Biochemist: The target is a thioredoxin domain-containing protein from Burkholderiales, possibly just one domain of it: MSASEPLLIACLCAAWCGTCREYEPLFDSLRVEHPDAQFAWVDIEDNDEVLGPIDVENFPTLLIARGDTPLFFGTVLPHVQTLARLVQSAAEGNLPGVREMGLEGMPARIRALRSHDV

The starting binder is a nanobody, numbered sequentially along its chain: QVQLQESGGGLVQPGGSLRLSCSASGSTFSSLPLGWYRQALGKQRELVANILRRGLTFYIDSVKGRFTISRDNAKNMVYLQMNSLKPEDTAVYFCNARERRTRPSEPRPEYWGQGTQVTVSS

The two are predicted to dock like this:
Amino acid sequence: MSASEPLLIACLCAAWCGTCREYEPLFDSLRVEHPDAQFAWVDIEDNDEVLGPIDVENFPTLLIARGDTPLFFGTVLPHVQTLARLVQSAAEGNLPGVREMGLEGMPARIRALRSHDV
Amino acid sequence: QVQLQESGGGLVQPGGSLRLSCSASGSTFSSLPLGWYRQALGKQRELVANILRRGLTFYIDSVKGRFTISRDNAKNMVYLQMNSLKPEDTAVYFCNARERRTRPSEPRPEYWGQGTQVTVSS
């Protein structure tokens, strides 16, 4: 088990979603503050295969994972302070994990997307 | 290429219902995210509802609980069932289809119908 695996912070969104457009710059600002985490902005209309058996009900939906282990999955309000607390809690090992069925492959599928536009 | 044609618009009293239809010809309809947009006189076109390839649906807040988007891939049709109509729903309604981008930085290819007028007036 590698303790050095980076965090994945992924936001599932669509371009037509106004809340997503509000959230994207906040998400990007936090990326700058956490250079050792992987931040991914995932447009579901281009990349719906990352979902596997999971249905998202709303946007934005945030996934936080270390390696292949999901630590958080859920709809979020577009508040940078909330995201910052989640990322810090994940880095400290203070998130309780997620037991939702079907998430176990999602981190790997997101990491496999091309990095220049994810 | 995809060609879209809307139908089902008309004049209706407040509280009434209409069902809009959009037929597609050309490319495979089932492989595309689909949506309904509307444009009221003097305003910008706005999203009303989307349905993605996998059947996931999304609605703007002002229509949640009143409007239902659905698709019939065998008939190449998308529908918008509009219940409890209000005067503020008055607009030209457009069907929209969107293709997957090759590169996320590029504009998304979109197809639009010519629109159908919905008027909610007493």
């Amino acid at each position: 088990m590698s303790a050095s695996e980076p965090l994945l912070i992924a936001c599932l969104c669509a371009a037509w979603c106004g809340t997503c457009r509000e959230y994207e710059p906040l998400f990007d600002s936090l990326r700058v503050e956490h250079p050792d985490a992987q931040f991914a902005w995932v447009d579901i209309e281009d990349n719906d295969e990352v979902l596997g058996p999971i249905d998202v009900e709303n946007f934005p939906t945030l996934l936080i994972a270390r390696g292949d282990t999901p630590l958080f999955f859920g709809t979020v309000l577009p508040h940078v302070q909330t995201l910052a607390r989640l990322v810090q809690s994940a880095a400290e090992g203070n998130l309780p994990g997620v037991r939702e069925m079907g998430l176990e492959g999602m981190p790997a599928r997101i990491r496999a997307l091309r990095s220049h536009d994810v | 290429q995809v060609q879209l044609q809307e139908s089902g618009g008309g004049l209706v009293q407040p509280g009434g219902s209409l069902r809009l239809s959009c037929s597609a010809s050309g490319s495979t309809f089932s492989s595309l995210p689909l949506g309904w947009y509307r444009q009221a006189l003097g305003k910008q076109r706005e999203l009303v509802a989307n349905i993605l390839r996998r059947g996931l649906t999304f609605y703007i807040d002002s229509v949640k609980g009143r409007f239902t988007i659905s698709r019939d891939n065998a008939k190449n049709m998308v529908y918008l069932q509009m219940n409890s109509l209000k005067p503020e729903d008055t607009a030209v309604y457009f069907c929209n289809a969107r293709e997957r981008r090759t590169r996320p930085s590029e504009p998304r290819p979109e197809y639009w119908g010519q629109g159908t007028q919905v008027t909610v007036s007493s």

Where do they meet?

Structural biologist: On an acidic stretch of the target, including D43, E45, D46, D48 and E49, beside its aromatic W16 and F59. The binder's CDR2 and CDR3 supply most contacts. All structures and binding effects here are computed, not measured. Each round is compared with the reference, the best design so far.

Biochemist: Round 1 is P33->S, in CDR1, where the proline rests against target E45. What happens?

Structural biologist: The modelled interface improves, and this becomes the reference. Serine only grazes E45, and binder R100 loses its salt bridge to target D48, so the contacts don't explain the gain.

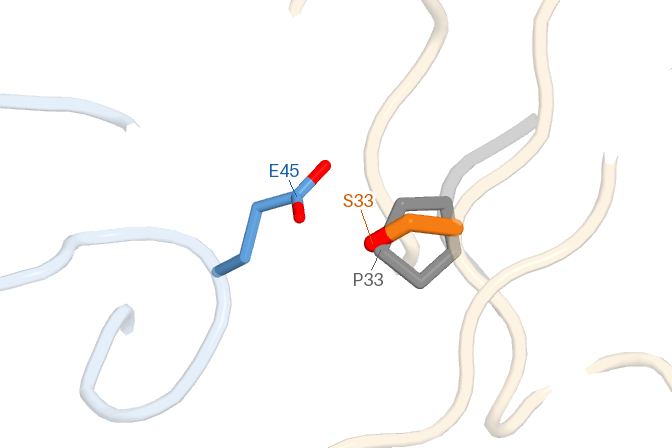
P33->S near target E45, with the old side chain gray, the new one orange and target residues blue. Each close-up shows one of several predicted models, with close polar atoms joined by dashes; the text goes by what most predictions agree on, which may be fewer bonds.

Biochemist: Round 2 combines N50->L, R100->V and P104->K. N50 touches target W16, R100 engages D46 and E49, and P104 brushes D117.

Structural biologist: The calculation disfavors the set. L50 adds contact with target E45 and K104 pairs with E24, but V100 has neither the hydrogen bond to the D46 backbone nor the E49 salt bridge. No single mutation can be blamed.

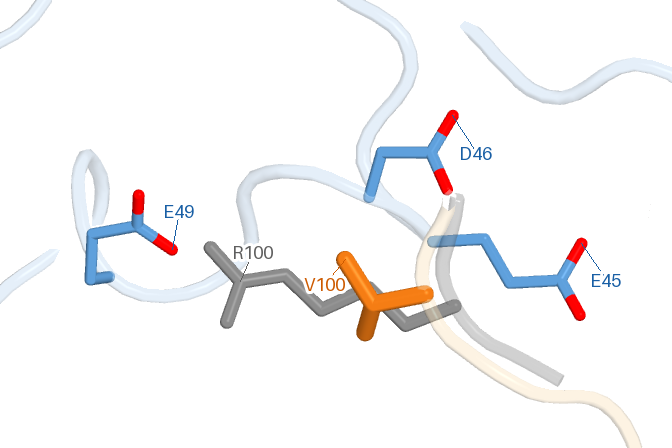
R100->V with target E45, D46 and E49.

Biochemist: And F58->V in round 3? That CDR2 ring lies against target W16, V56, E57 and F59.

Structural biologist: It is predicted to impair binding. Valine keeps only W16 and F59, probably being too short to cover the patch.

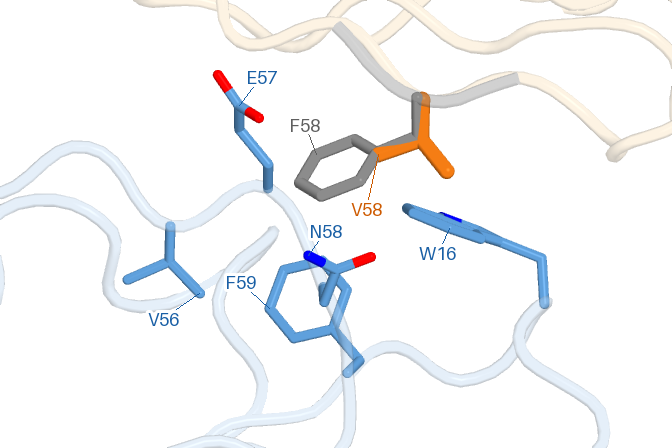
F58->V with target W16 and V56 through F59.

Biochemist: Round 4 is L52->Y, at a CDR2 leucine touching target E45.

Structural biologist: The modelled interface deteriorates. The binder docks differently, with tyrosine against target D48 and E49, which suggests the ring doesn't fit the leucine's space.

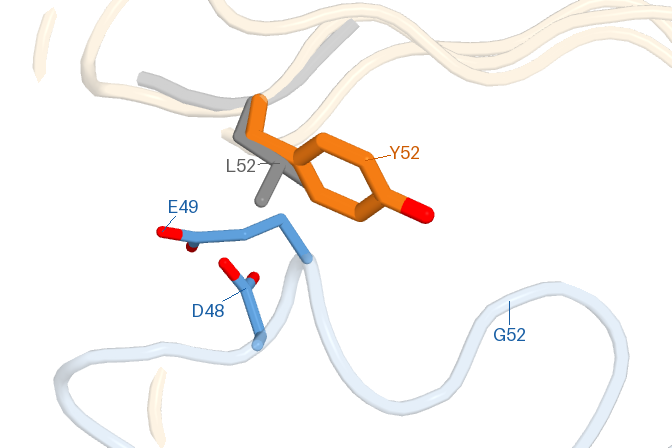
L52->Y near target D48, E49 and G52, with the old binder laid onto the new pose.

Biochemist: Round 5 brings R54->N, F58->L and R108->T. R54 hydrogen-bonds to the target backbone at D48, G52 and I54, F58 covers the aromatic patch, and R108 forms salt bridges with D43, E45 and D46.

Structural biologist: These are strongly disfavored by the calculation. No reliable binding arrangement emerges, so there are no new contacts to interpret.

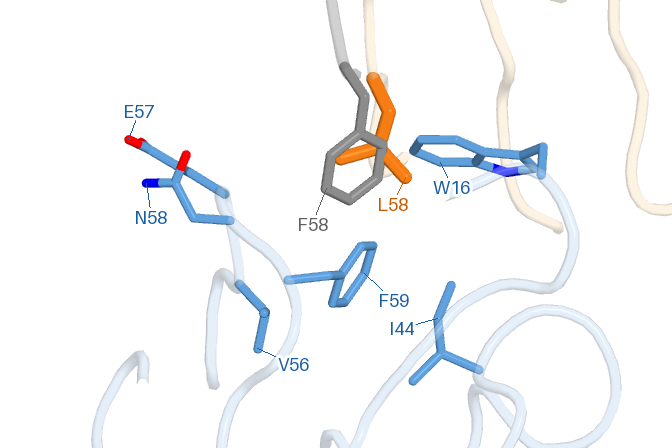
F58->L with target W16, I44 and V56 through F59.

Biochemist: What about R53->G, R101->Q and R108->S in round 6? R53 pairs with target D48, R101 with D43 and D46, and R108 with those two and E45.

Structural biologist: The modelled interface deteriorates sharply. Q101 and S108 hydrogen-bond to target D46, but all those salt bridges vanish. Removing so much positive charge opposite an acidic surface is the likely cost.

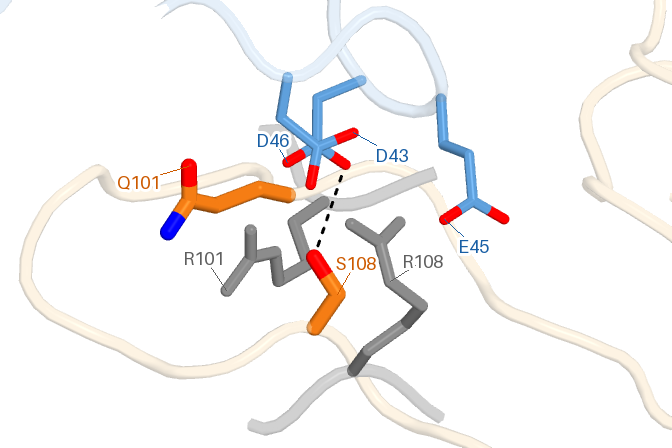
R101->Q and R108->S with target D43, E45 and D46.

Biochemist: Round 7 has L52->I, L56->I and F58->G. The leucines touch target E45 and D55 respectively, and F58 the W16 patch.

Structural biologist: Together they are predicted to impair binding greatly. I52 adds target I44 and I56 moves to V56 and F59, while glycine hardly reaches W16. The missing ring is a plausible cause, though it isn't isolated.

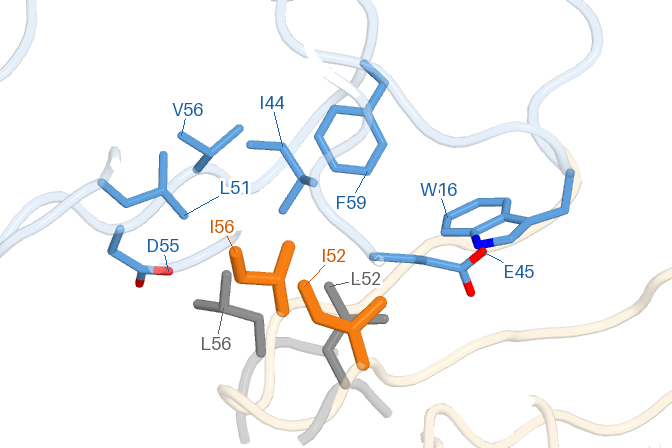
L56->I and L52->I with target residues including I44, E45, D55, V56 and F59.

Biochemist: Round 8 is F58->Q alone, at the ring spanning target W16, V56, E57 and F59.

Structural biologist: The calculation strongly disfavors it. Glutamine reaches W16 and F59, as valine does, yet fares worse, presumably because a polar amide suits those rings poorly.

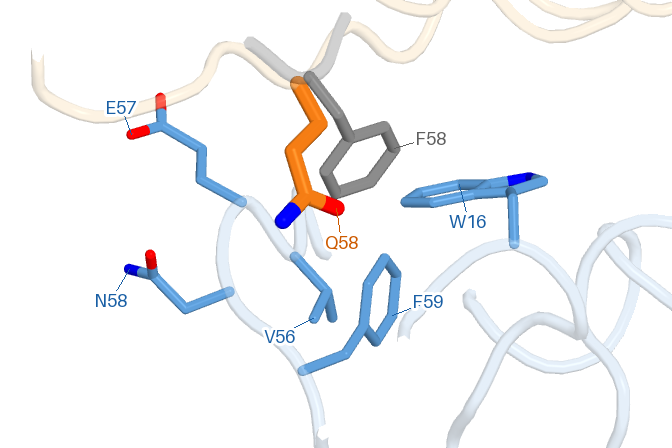
F58->Q with target W16 and V56 through F59.

Biochemist: In round 9 we have N50->S, R53->K and R54->I. N50 touches target W16, R53 pairs with D48, and R54 holds the nearby backbone.

Structural biologist: The modelled interface deteriorates. S50 stays on W16, while K53 and the new isoleucine lean on target D48 without the salt bridge or backbone hydrogen bonds. Either loss might contribute.

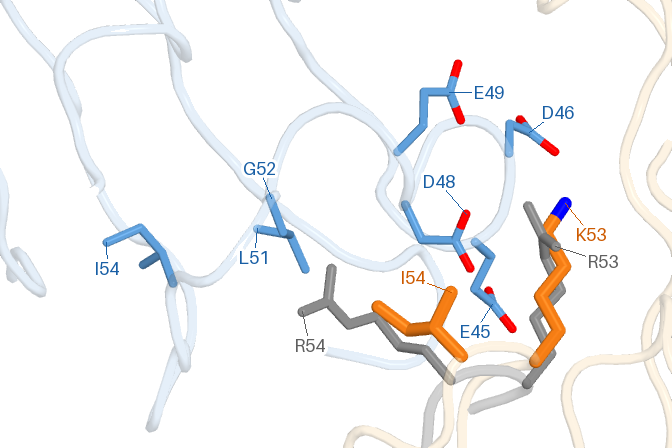
R54->I and R53->K with target residues including D48, E49, G52 and I54.

Biochemist: Round 10 is S33->T, R98->F and P104->A. S33 grazes target E45, R98 in CDR3 forms a salt bridge with it, and P104 brushes D117.

Structural biologist: A large loss of binding is predicted. T33 and A104 gain hydrogen bonds to target E45 and D117 respectively, but F98 sets an uncharged ring against E45, which may outweigh them.

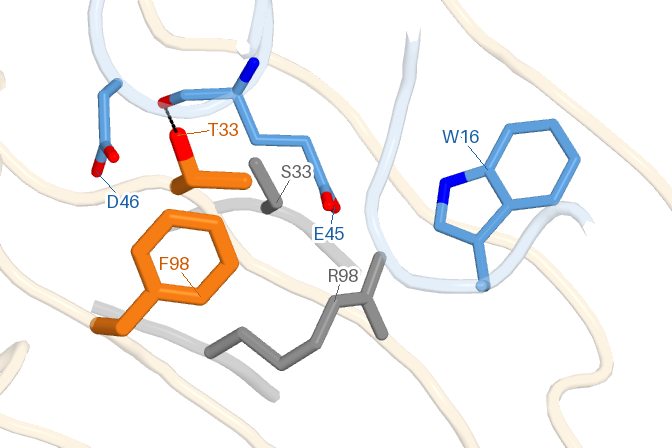
R98->F and S33->T with target W16, E45 and D46.

Biochemist: Round 11 is R100->K. The arginine hydrogen-bonds to the backbone of target D46 and pairs with E49.

Structural biologist: The modelled interface is about as good as before, and the reference stays. Lysine touches D46 but makes neither bond, so those seem dispensable, at least with the charge retained.

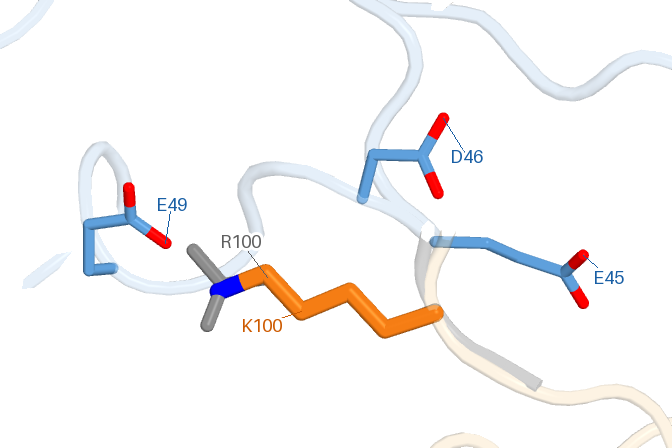
R100->K with target E45, D46 and E49.

Biochemist: And round 12, R98->I, at the salt bridge to target E45?

Structural biologist: It is predicted to impair binding severely. Isoleucine scarcely meets E45, and new hydrogen bonds to that residue from binder S33 and R53 don't compensate. This single mutation suggests E45 needs a long, positive partner here.

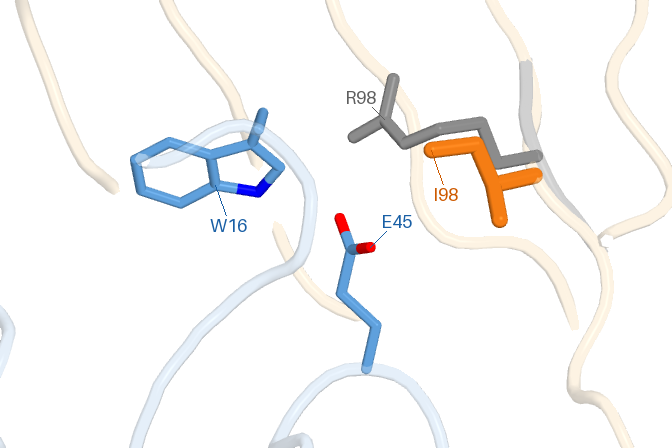
R98->I with target W16 and E45.

Biochemist: Round 13 is E99->P, at a CDR3 residue with no consistent target contact.

Structural biologist: The modelled interface deteriorates greatly. Proline makes no consistent contact either, but the binder shifts on the target. Its constrained backbone may distort the loop carrying R98, R100 and R101.

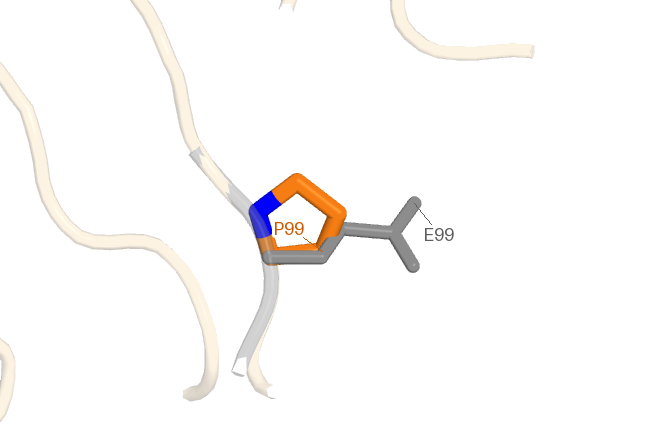
E99->P, with the old binder laid onto the new pose and no target residue close enough to draw.

Biochemist: Round 14 combines L52->F, R98->I and R108->W. All three original residues meet target E45, and R108 also reaches D43 and D46.

Structural biologist: The calculation weighs heavily against them and finds no dependable docking. R98->I is costly alone, so the others' shares are unclear.

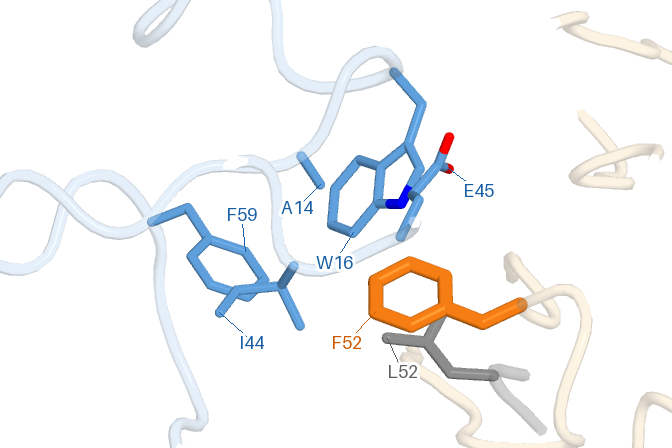
L52->F with target A14, W16, I44, E45 and F59.

Biochemist: Round 15 takes F58->L by itself, again at the ring over target W16, V56, E57 and F59.

Structural biologist: It is predicted to impair binding. Leucine keeps all but V56, yet apparently cannot match a broad, flat ring against aromatic neighbors.

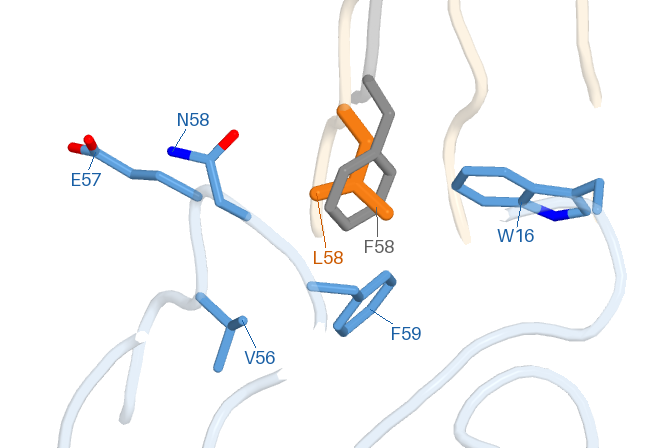
F58->L with target W16 and V56 through F59.

Biochemist: Round 16 is S33->H, R54->I and R101->K. S33 grazes target E45, R54 bonds to the backbone at D48, G52 and I54, and R101 pairs with D43 and D46.

Structural biologist: The calculation favors this set, and it becomes the reference. H33 lies against target E45 and hydrogen-bonds to its backbone. The isoleucine touches only D48, and K101 keeps a backbone hydrogen bond to D46 without the salt bridges. Histidine's fuller contact could explain the gain, but no variant isolates it.

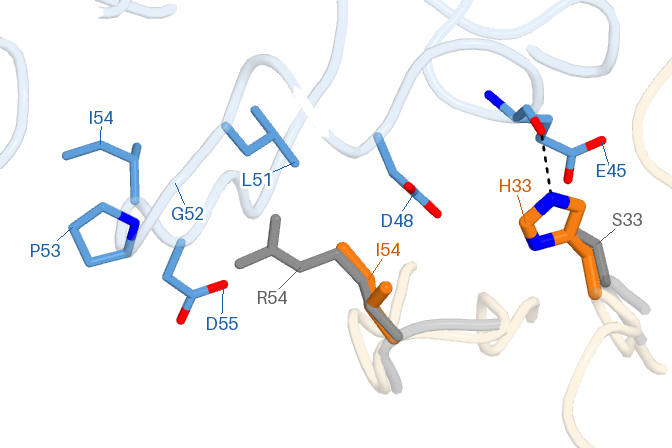
R54->I and S33->H with target residues including E45, D48, G52 and I54.

Biochemist: Round 17 has H33->T, L56->F and F58->G. H33 holds target E45, L56 touches D55, and F58 covers W16 and V56 through F59.

Structural biologist: The modelled interface deteriorates sharply. T33 still hydrogen-bonds to E45 and F56 reaches target E57, N58 and F59, but glycine leaves W16 largely uncovered. A ring at binder position 56 seems no substitute for one at 58.

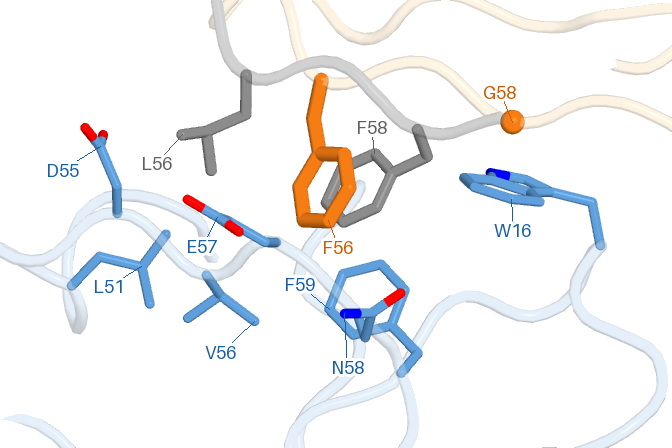
L56->F and F58->G with target W16, L51 and D55 through F59.

Biochemist: Which design comes out best?

Structural biologist: The one from round 16, carrying P33->H, R54->I and R101->K relative to the start. Its interface is confidently modelled and predicted to be far better than the original.

Its sequence is: QVQLQESGGGLVQPGGSLRLSCSASGSTFSSLHLGWYRQALGKQRELVANILRIGLTFYIDSVKGRFTISRDNAKNMVYLQMNSLKPEDTAVYFCNARERKTRPSEPRPEYWGQGTQVTVSS

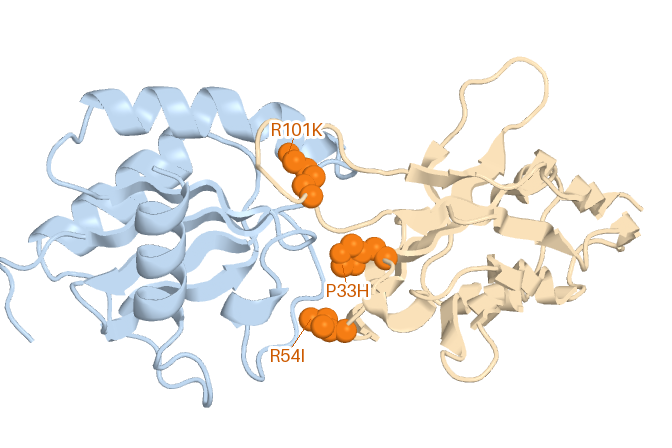
The final complex, with the target pale blue, the binder pale orange and side chains that differ from the start as orange spheres.

Biochemist: So what does this target want from a binder?

Structural biologist: The predictions favor an aromatic ring at binder position 58, over target W16 and F59, and arginine at 98, paired with target E45. They also support leucine at 52 and, less directly since these only change in combinations, histidine at 33 and arginines at 53 and 108 facing the acidic stretch. Not every arginine is needed: lysine serves at 100, and the best design has lysine at 101 and isoleucine at 54. The calculation disfavors smaller or polar residues at 58, hydrophobic ones at 98, a bulky ring at 52, proline at 99, and stripping several positive charges at once.